# Fitting a Small Helical Binder to a Greasy Groove with Polar Edges

The target was a bacterial heme-binding protein. The site posed a mixed chemical problem. Val56, Val78, Val79, Leu86 and Leu92 offered greasy surface, which rewards nonpolar side chains that shed water. Around them lay charged residues (Glu55, Glu75, Lys60, Lys116 and Asp120) and loop backbone at Val91 to Lys116 that could hydrogen bond. A binder had to cover the first without neglecting the second.

Target sequence: MKTKQVITLDDAKRVAAAARAEAAGNHWDVVIAIVDEGGHLKYFEREDAMIGSIEVAIAKAKSALLFRRPSKLWEDKVVAGNSGCLSMPGVLATEGGLPLIIGDDVVGAIGVSGVKSSEDGQVAAAGAKAL

The binder was a 65-residue minibinder built from short helices.

Starting binder sequence: SGFPGFRTYQEFLAFFLENVDSITDREMAEILRRSPADREFFRQLARQQPVFARRWRELLRRIRQ

Computed backbone of the complex, before any changes:
Amino acid sequence: MKTKQVITLDDAKRVAAAARAEAAGNHWDVVIAIVDEGGHLKYFEREDAMIGSIEVAIAKAKSALLFRRPSKLWEDKVVAGNSGCLSMPGVLATEGGLPLIIGDDVVGAIGVSGVKSSEDGQVAAAGAKAL
Amino acid sequence: SGFPGFRTYQEFLAFFLENVDSITDREMAEILRRSPADREFFRQLARQQPVFARRWRELLRRIRQ
Repeated sequence: MKTKQVITLDDAKRVAAAARAEAAGNHWDVVIAIVDEGGHLKYFEREDAMIGSIEVAIAKAKSALLFRRPSKLWEDKVVAGNSGCLSMPGVLATEGGLPLIIGDDVVGAIGVSGVKSSEDGQVAAAGAKAL
Repeated sequence: SGFPGFRTYQEFLAFFLENVDSITDREMAEILRRSPADREFFRQLARQQPVFARRWRELLRRIRQ
């Protein structure tokens, strides 16, 4: 058997607070979603971001967890002309999802949606740094 | 919209993936109403990325109005 670290609600709150601060500093209305190591929702908040951003933020987080990669990876492939990844189960091909990493362990993921995808990514990165 | 339409699915994807959450359903519906090709591009995207299927159905409803 192996021992693993798991993200706590307090960890998720700290990550979310940093992401929220970045969004607020830019006057961006976003959805922030954090999933645990199993891909289950651990934390959710939404200011006045449109309802369509809810499922996208969660999907970005799940994609980043599932593939242990930023969701930007898939966006970059599509923009470069390789859209085949859009058919892979669990891929969300728009920036804003990042794995939450401690050492070699992916302990969760953050997903952000509500503004341009690059801006979603900026908010997600600010959150991830606070882990 | 003011958009002349996208020449390829690839051009549409690059635009949509960058702007997916900053463009409202009203604004997107206007783009799609003026460009049958862009409607087909969005339909193809929604088939490949199920998270956008609900938005596609809503956009179709708005275009018909």

The structures and binding effects described here were all computed; none was measured. Each variant was compared with the parent sequence, meaning the best design so far, and replaced it only if predicted to bind better. Replacements made together shared one outcome, so neither could be credited alone.

## 1. Q10D and A14L

This variant combined Q10D and A14L, both on the binder's helix 1. Predicted affinity fell, and the parent sequence stayed. In the parent, the side chain of Gln10 hydrogen bonded to the backbone of target Val78 and Val79 and lay against Val79, while Ala14 only just reached Val79. The variant's model placed neither new side chain reliably. One plausible reason is that Asp10, shorter and negatively charged, suited this largely nonpolar spot less well than Gln10.

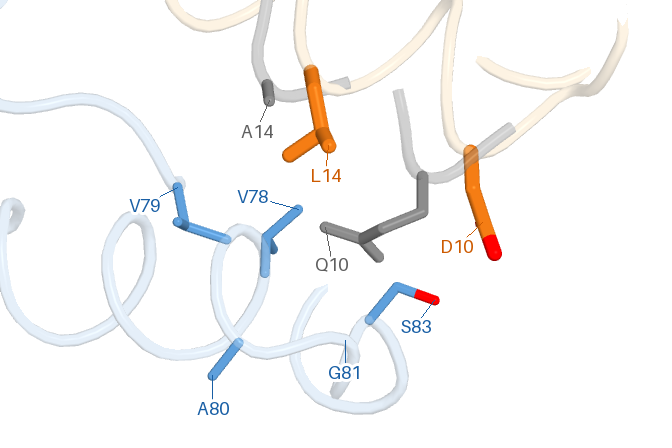
Q10D and A14L near target Val78, Val79 and Ser83, with the old side chains in gray, the new ones in orange and the target's residues in blue. In every panel, a dashed line is a polar contact in that particular model; the description keeps to bonds found in a majority of the models.

## 2. L17F and Q49W

Here L17F on helix 1 was joined by Q49W in the loop before helix 4. The variant was predicted to bind more weakly and was dropped. Leu17 had packed on target Glu75 and Val78, and the side chain of Gln49 had hydrogen bonded to the backbone of Leu86, Val91 and Ala93. Neither aromatic residue had a dependable modelled position. Trp49 was probably too bulky, and it could not readily replace glutamine's several hydrogen bonds.

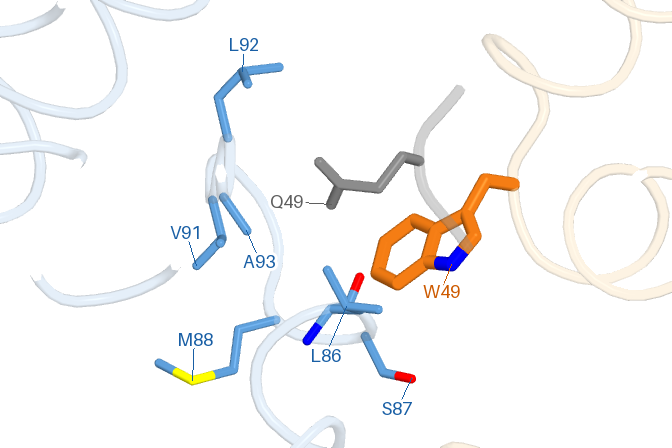
Q49W, laid onto the earlier design's pose, near target Leu86, Val91, Leu92 and Ala93.

## 3. E18D and D21E

The next replacements kept charge but changed length: E18D at the end of helix 1 and D21E in the following loop. The pair was predicted to be harmful. In the parent sequence, Asp21 formed a salt bridge with target Lys60 and hydrogen bonded to Ser113 and the backbone of Gly114, though Asp120 placed a like charge nearby. Glu18 similarly sat close to Glu75. The new contacts could not be read with confidence, but the result suggests that side-chain length mattered here as well as charge.

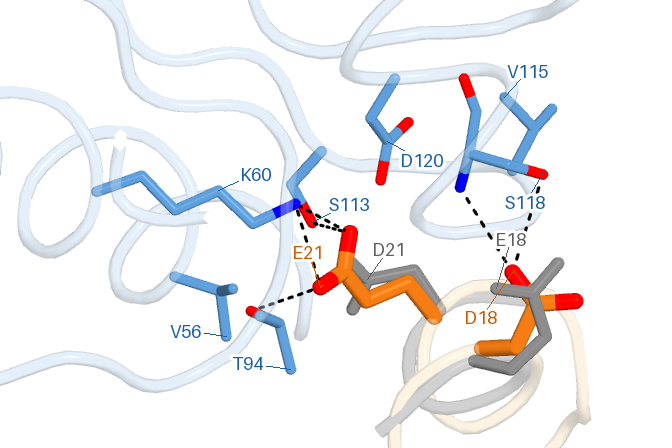
D21E and E18D near target Lys60, Ser113, Val115, Ser118 and Asp120.

## 4. D21E and S22G

D21E was tried again, now beside S22G in the same loop. The modelled interaction got weaker, so the parent sequence was kept. Ser22 had rested against target Val115, a contact that glycine, lacking a side chain, could hardly reproduce. Glu21 again had no trustworthy placement. Two pairs containing D21E had now fallen short, which made it suspect without proving it responsible.

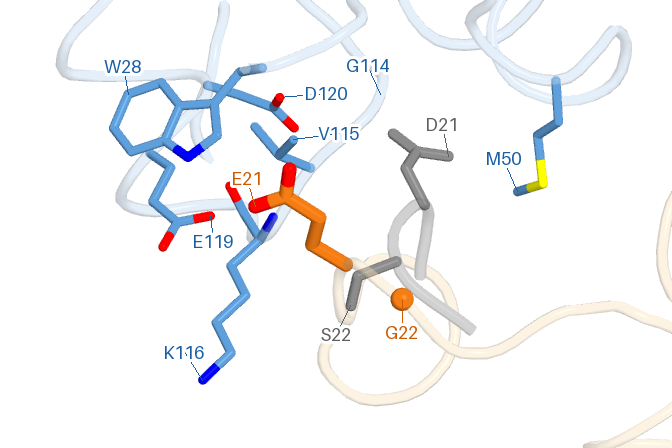
D21E and S22G, laid onto the earlier design's pose, near target Met50, Gly114, Val115, Lys116 and Asp120.

## 5. Q10A and D21G

This variant removed two polar side chains, through Q10A on helix 1 and D21G in the loop. It was predicted to bind more tightly and became the new parent sequence. Ala10 made no lasting contact, and Gly21 kept only a backbone hydrogen bond to target Ser53, so the salt bridge to Lys60 was gone. Elsewhere, binder Val20 now packed on Val56 and Thr94, and Glu18 no longer sat near Glu75. Relief from like charges at Glu75 and Asp120 may have helped offset the lost polar contacts.

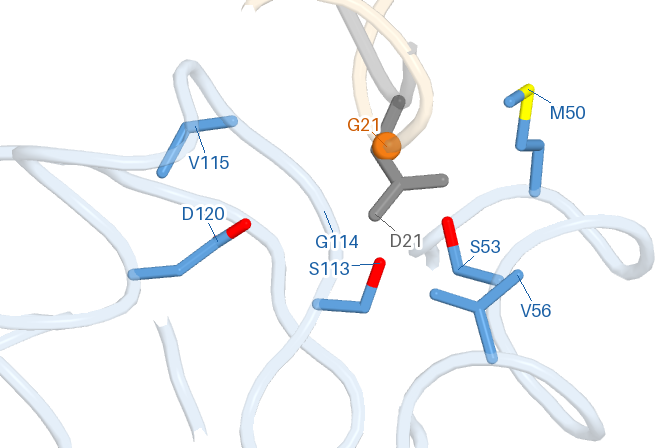
D21G near target Met50, Ser53, Val56, Ser113, Gly114 and Asp120.

## 6. S22A and R55L

S22A in the loop was paired with R55L on helix 4. Predicted affinity fell sharply, and the variant was set aside. Ser22 had packed on target Val115, whereas Arg55 had made only slight contact with Met50. Neither replacement was placed with confidence, and such modest contacts in the parent did not explain so large a loss.

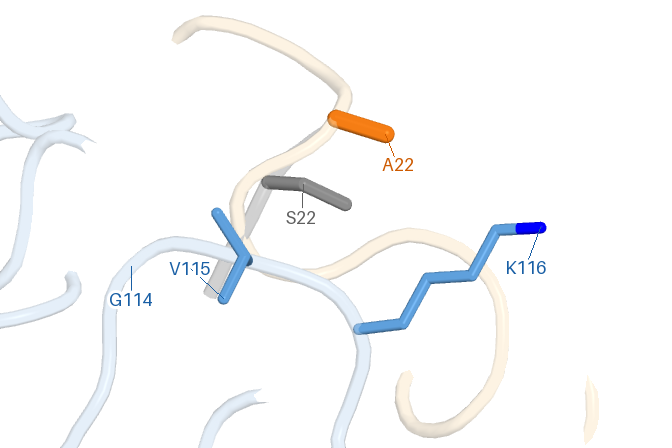
S22A near target Gly114, Val115 and Lys116.

## 7. I23M and Q49V

The replacements were I23M, at the end of the loop after helix 1, and Q49V, before helix 4. Together they were expected to reduce affinity greatly, and the parent sequence remained. Ile23 had little contact with the target beyond a light touch on Met50. Gln49, by contrast, hydrogen bonded through its side chain to the backbone of Leu86 and Val91 and packed on Leu86 and Leu92. Valine's side chain cannot hydrogen bond, a likely part of the cost, although the variant's own contacts were uncertain.

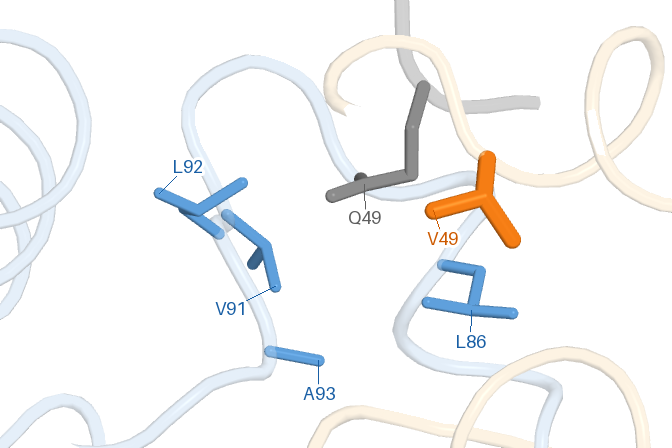
Q49V, laid onto the earlier design's pose, near target Leu86, Val91, Leu92 and Ala93.

## 8. S22A and I23M

Two replacements seen earlier, S22A and I23M, were now combined at neighboring loop positions. The modelled interaction became much weaker, and the variant was not carried forward. Ser22 had been packing on target Val115 and Ile23 had been grazing Met50; the model gave no reliable picture of what followed. The contacts left the result unexplained. Each replacement had now appeared in two poorly ranked pairs, so neither could be singled out.

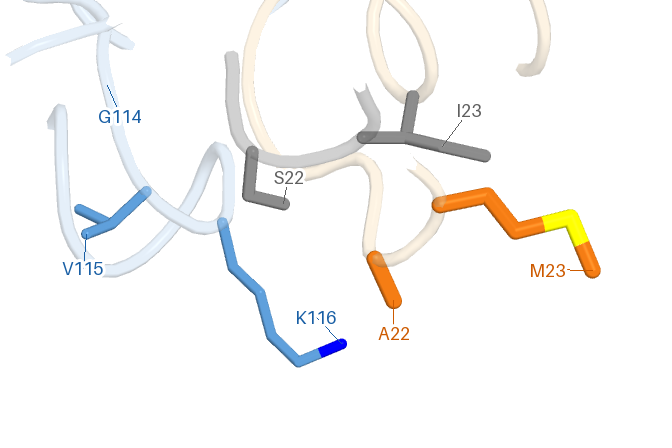
S22A and I23M, laid onto the earlier design's pose, near target Gly114, Val115 and Lys116.

## 9. E18Q, G21S and Q48L

Three positions changed at once: E18Q on helix 1, G21S in the loop and Q48L on helix 3. The combination was predicted to be helpful and became the parent sequence. Gln18 kept the backbone-to-backbone hydrogen bond with target Ser117. Ser21 hydrogen bonded to Lys60, Ser113 and Asp120, while Leu48 packed on Leu86 and Ser87. Binder Leu45 also gained contact with Leu86. Leucine's match to a greasy neighbor and serine's small polar group both offer reasonable explanations, but their shares could not be separated.

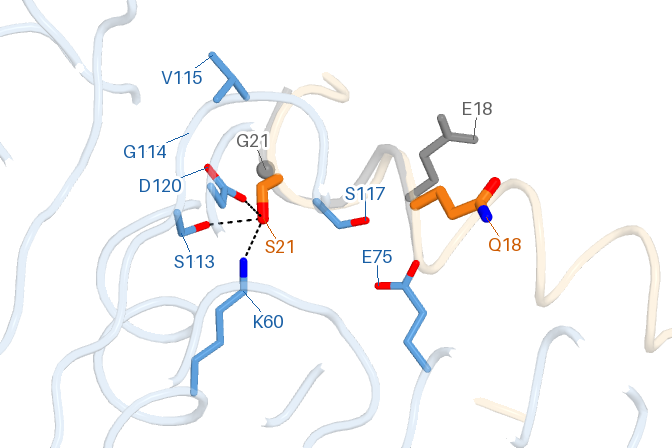
G21S and E18Q near target Lys60, Glu75, Ser113, Gly114, Ser117 and Asp120.

## 10. L17V and S21F

L17V trimmed a helix 1 side chain while S21F enlarged one in the loop. Predicted affinity dropped steeply, leaving the parent sequence in place. Val17 still packed on target Val78 but exchanged Ala93 for Glu75. Phe21 covered Met50, Gly52, Ser53, Val56 and Gly114, yet Ser21's hydrogen bonds to Lys60, Ser113 and Asp120 disappeared. Binder Ser22, Leu45 and Gln49 lost contacts too. The bulky ring may have disturbed the surrounding fit; more contact at one position was evidently no guarantee of a better prediction.

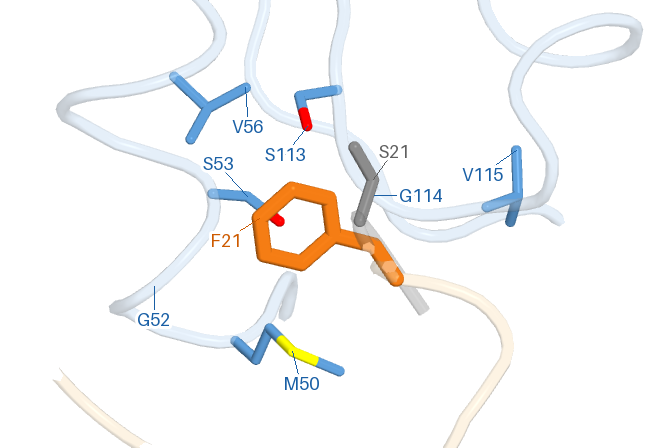
S21F near target Met50, Gly52, Ser53, Val56, Ser113 and Gly114.

## 11. Q49I and R55K

This time Q49I, before helix 4, accompanied R55K on that helix. The pair was predicted to be strongly harmful, so the parent sequence stood. Gln49 had hydrogen bonded to the backbone of target Val91 and Ala93 while packing on Leu86 and Leu92, and Arg55 had packed on Gly52. The new positions were not modelled dependably. Isoleucine could offer greasy surface but no side-chain hydrogen bond, which probably counted against it at position 49.

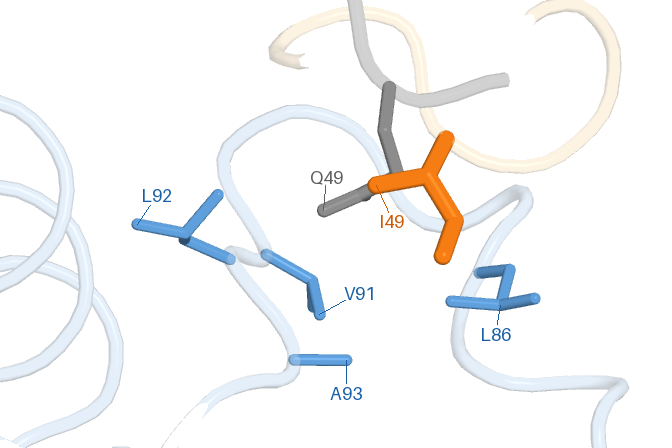
Q49I, laid onto the earlier design's pose, near target Leu86, Val91, Leu92 and Ala93.

## 12. S22A and I23V

S22A returned, this time with I23V beside it in the loop. Predicted affinity rose, and the variant became the parent sequence. Ala22 packed on target Lys116 in place of Ser22's contact with Val115, while Val23 touched Met50 as lightly as Ile23 had. Nearby, binder Gln18 gained packing on Glu75 and Val79, and Ser21 gained a hydrogen bond to Ser53. These small shifts did not clearly account for the improvement. They did show that S22A could be tolerated in this later background.

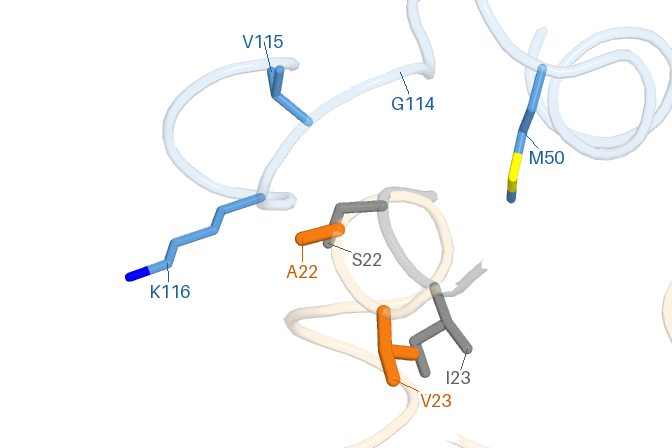
S22A and I23V near target Met50, Gly114, Val115 and Lys116.

## 13. L45Y and R54D

The variant carried L45Y on helix 3 and R54D on helix 4. It was predicted to bind far more weakly and was discarded. Tyr45 still packed on target Leu86, as Leu45 had. Asp54, however, held no lasting contact, whereas Arg54 had formed a salt bridge with Glu55. Replacing a positive charge with a negative one beside an acidic residue was the likeliest problem, though L45Y could have contributed.

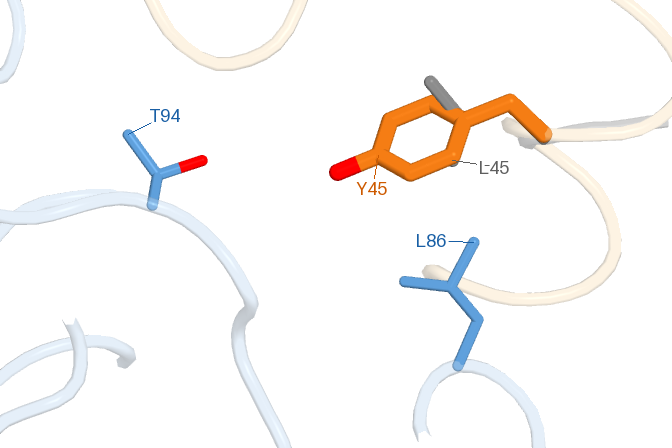
L45Y near target Leu86 and Thr94.

## 14. A14K and S21G

A14K lengthened a helix 1 side chain, and S21G returned the loop position to glycine. The modelled interaction got stronger, making this the parent sequence. Lys14 packed on target Val79, which Ala14 had scarcely reached. Gly21 gave up Ser21's hydrogen bonds to Ser53 and Ser113 and kept only light contacts, while binder Ala22 now packed on Val115 and Val51 reached Ala59. Lysine's long carbon chain could plausibly cover valine, but the gain belonged to the pair.

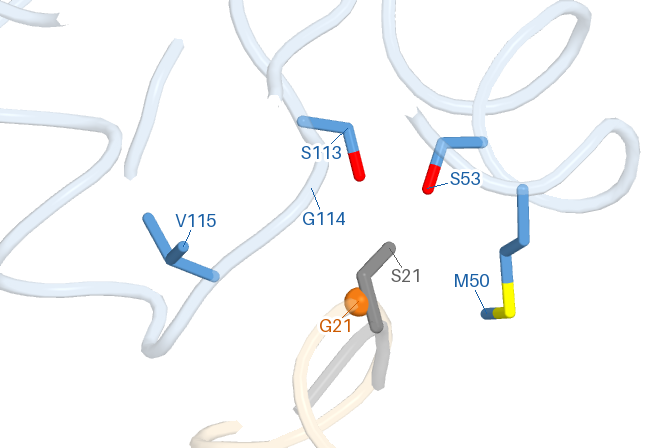
S21G near target Met50, Ser53, Ser113, Gly114 and Val115.

## 15. L13T and L45N

Two leucines became polar, through L13T on helix 1 and L45N on helix 3. The variant was predicted to be very harmful and was rejected. Leu13 had packed on target Val78 and Leu86, but Thr13 merely grazed Val78. Leu45's packing on Leu86 vanished with Asn45. Smaller or more polar side chains were probably poor substitutes against these greasy residues.

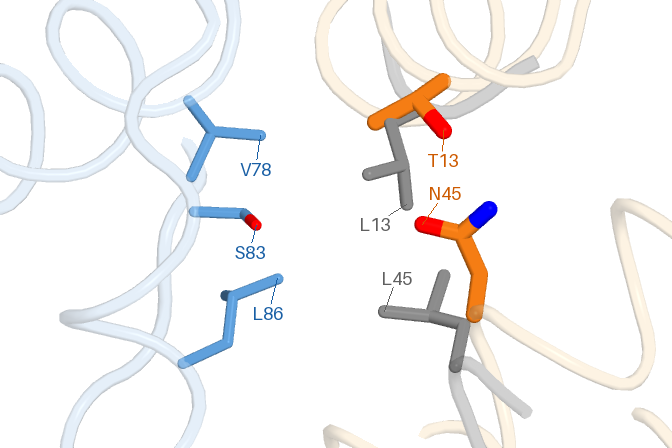
L13T and L45N near target Val78, Ser83 and Leu86.

## 16. L13Y and G21N

L13Y put an aromatic ring on helix 1, and G21N added a polar side chain to the loop. Predicted affinity fell heavily, and the parent sequence was retained. Tyr13 still packed on target Val78 and Leu86. Asn21 even gained packing on Met50, Ser53 and Gly114 and hydrogen bonds to Ser53 and Ser113, although binder Ala22 lost Val115. The listed contacts did not explain the size of the fall.

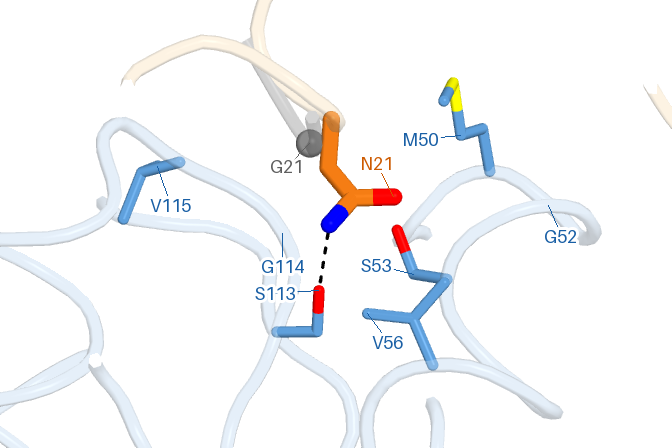
G21N near target Met50, Gly52, Ser53, Val56, Ser113 and Gly114.

## The final design

The best design overall was the variant from trial 14, carrying Q10A, A14K, E18Q, D21G, S22A, I23V and Q48L relative to the start. It was predicted to bind far more tightly than the starting design.

Final binder sequence: SGFPGFRTYAEFLKFFLQNVGAVTDREMAEILRRSPADREFFRQLARLQPVFARRWRELLRRIRQ

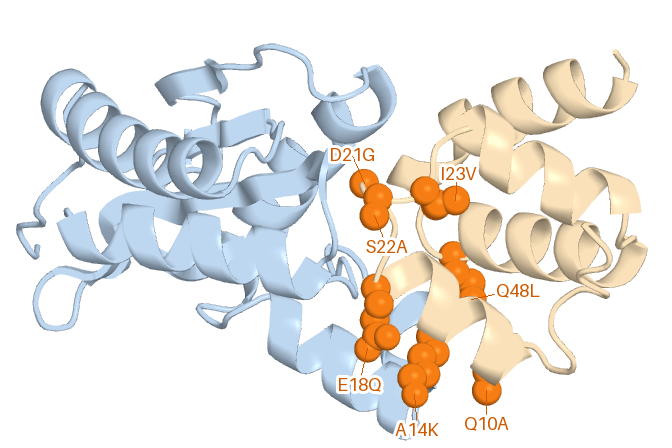
The whole final complex, with the target in pale blue, the binder in pale orange and the side chains that differ from the start as orange spheres.

## What this target wants from a binder

The predictions favored a greasy core. Leu13, Leu17, Leu45 and Leu48 covered target Val78, Leu86 and Ala93, while Val20, Val51 and Phe52 covered the area around Val56 and Leu92. Every replacement tried at Leu13, Leu17 or Leu45 appeared in a losing variant, though always with a partner, so leucine is the safer choice rather than a proven requirement.

Position 49 favored glutamine, whose side chain paired with exposed loop backbone while also packing on leucines. Tryptophan, valine and isoleucine all appeared in losing pairs. At position 54, the predictions supported a positive charge facing Glu55 and cautioned against a negative one.

The loop at positions 21 to 23 favored small or compact residues. Glycine and serine at 21 both appeared in improved variants; glutamate, phenylalanine and asparagine did not. Alanine at 22 depended on its partner or background, and valine at 23 fared better than methionine in the pairs tried.

On helix 1, lysine at 14 and uncharged glutamine at 18 accompanied gains, while alanine at 10 was acceptable without steady contact. Above all, the predictions advised against judging a replacement by its new contacts alone: Phe21 and Asn21 both gained packing in variants that ranked far worse.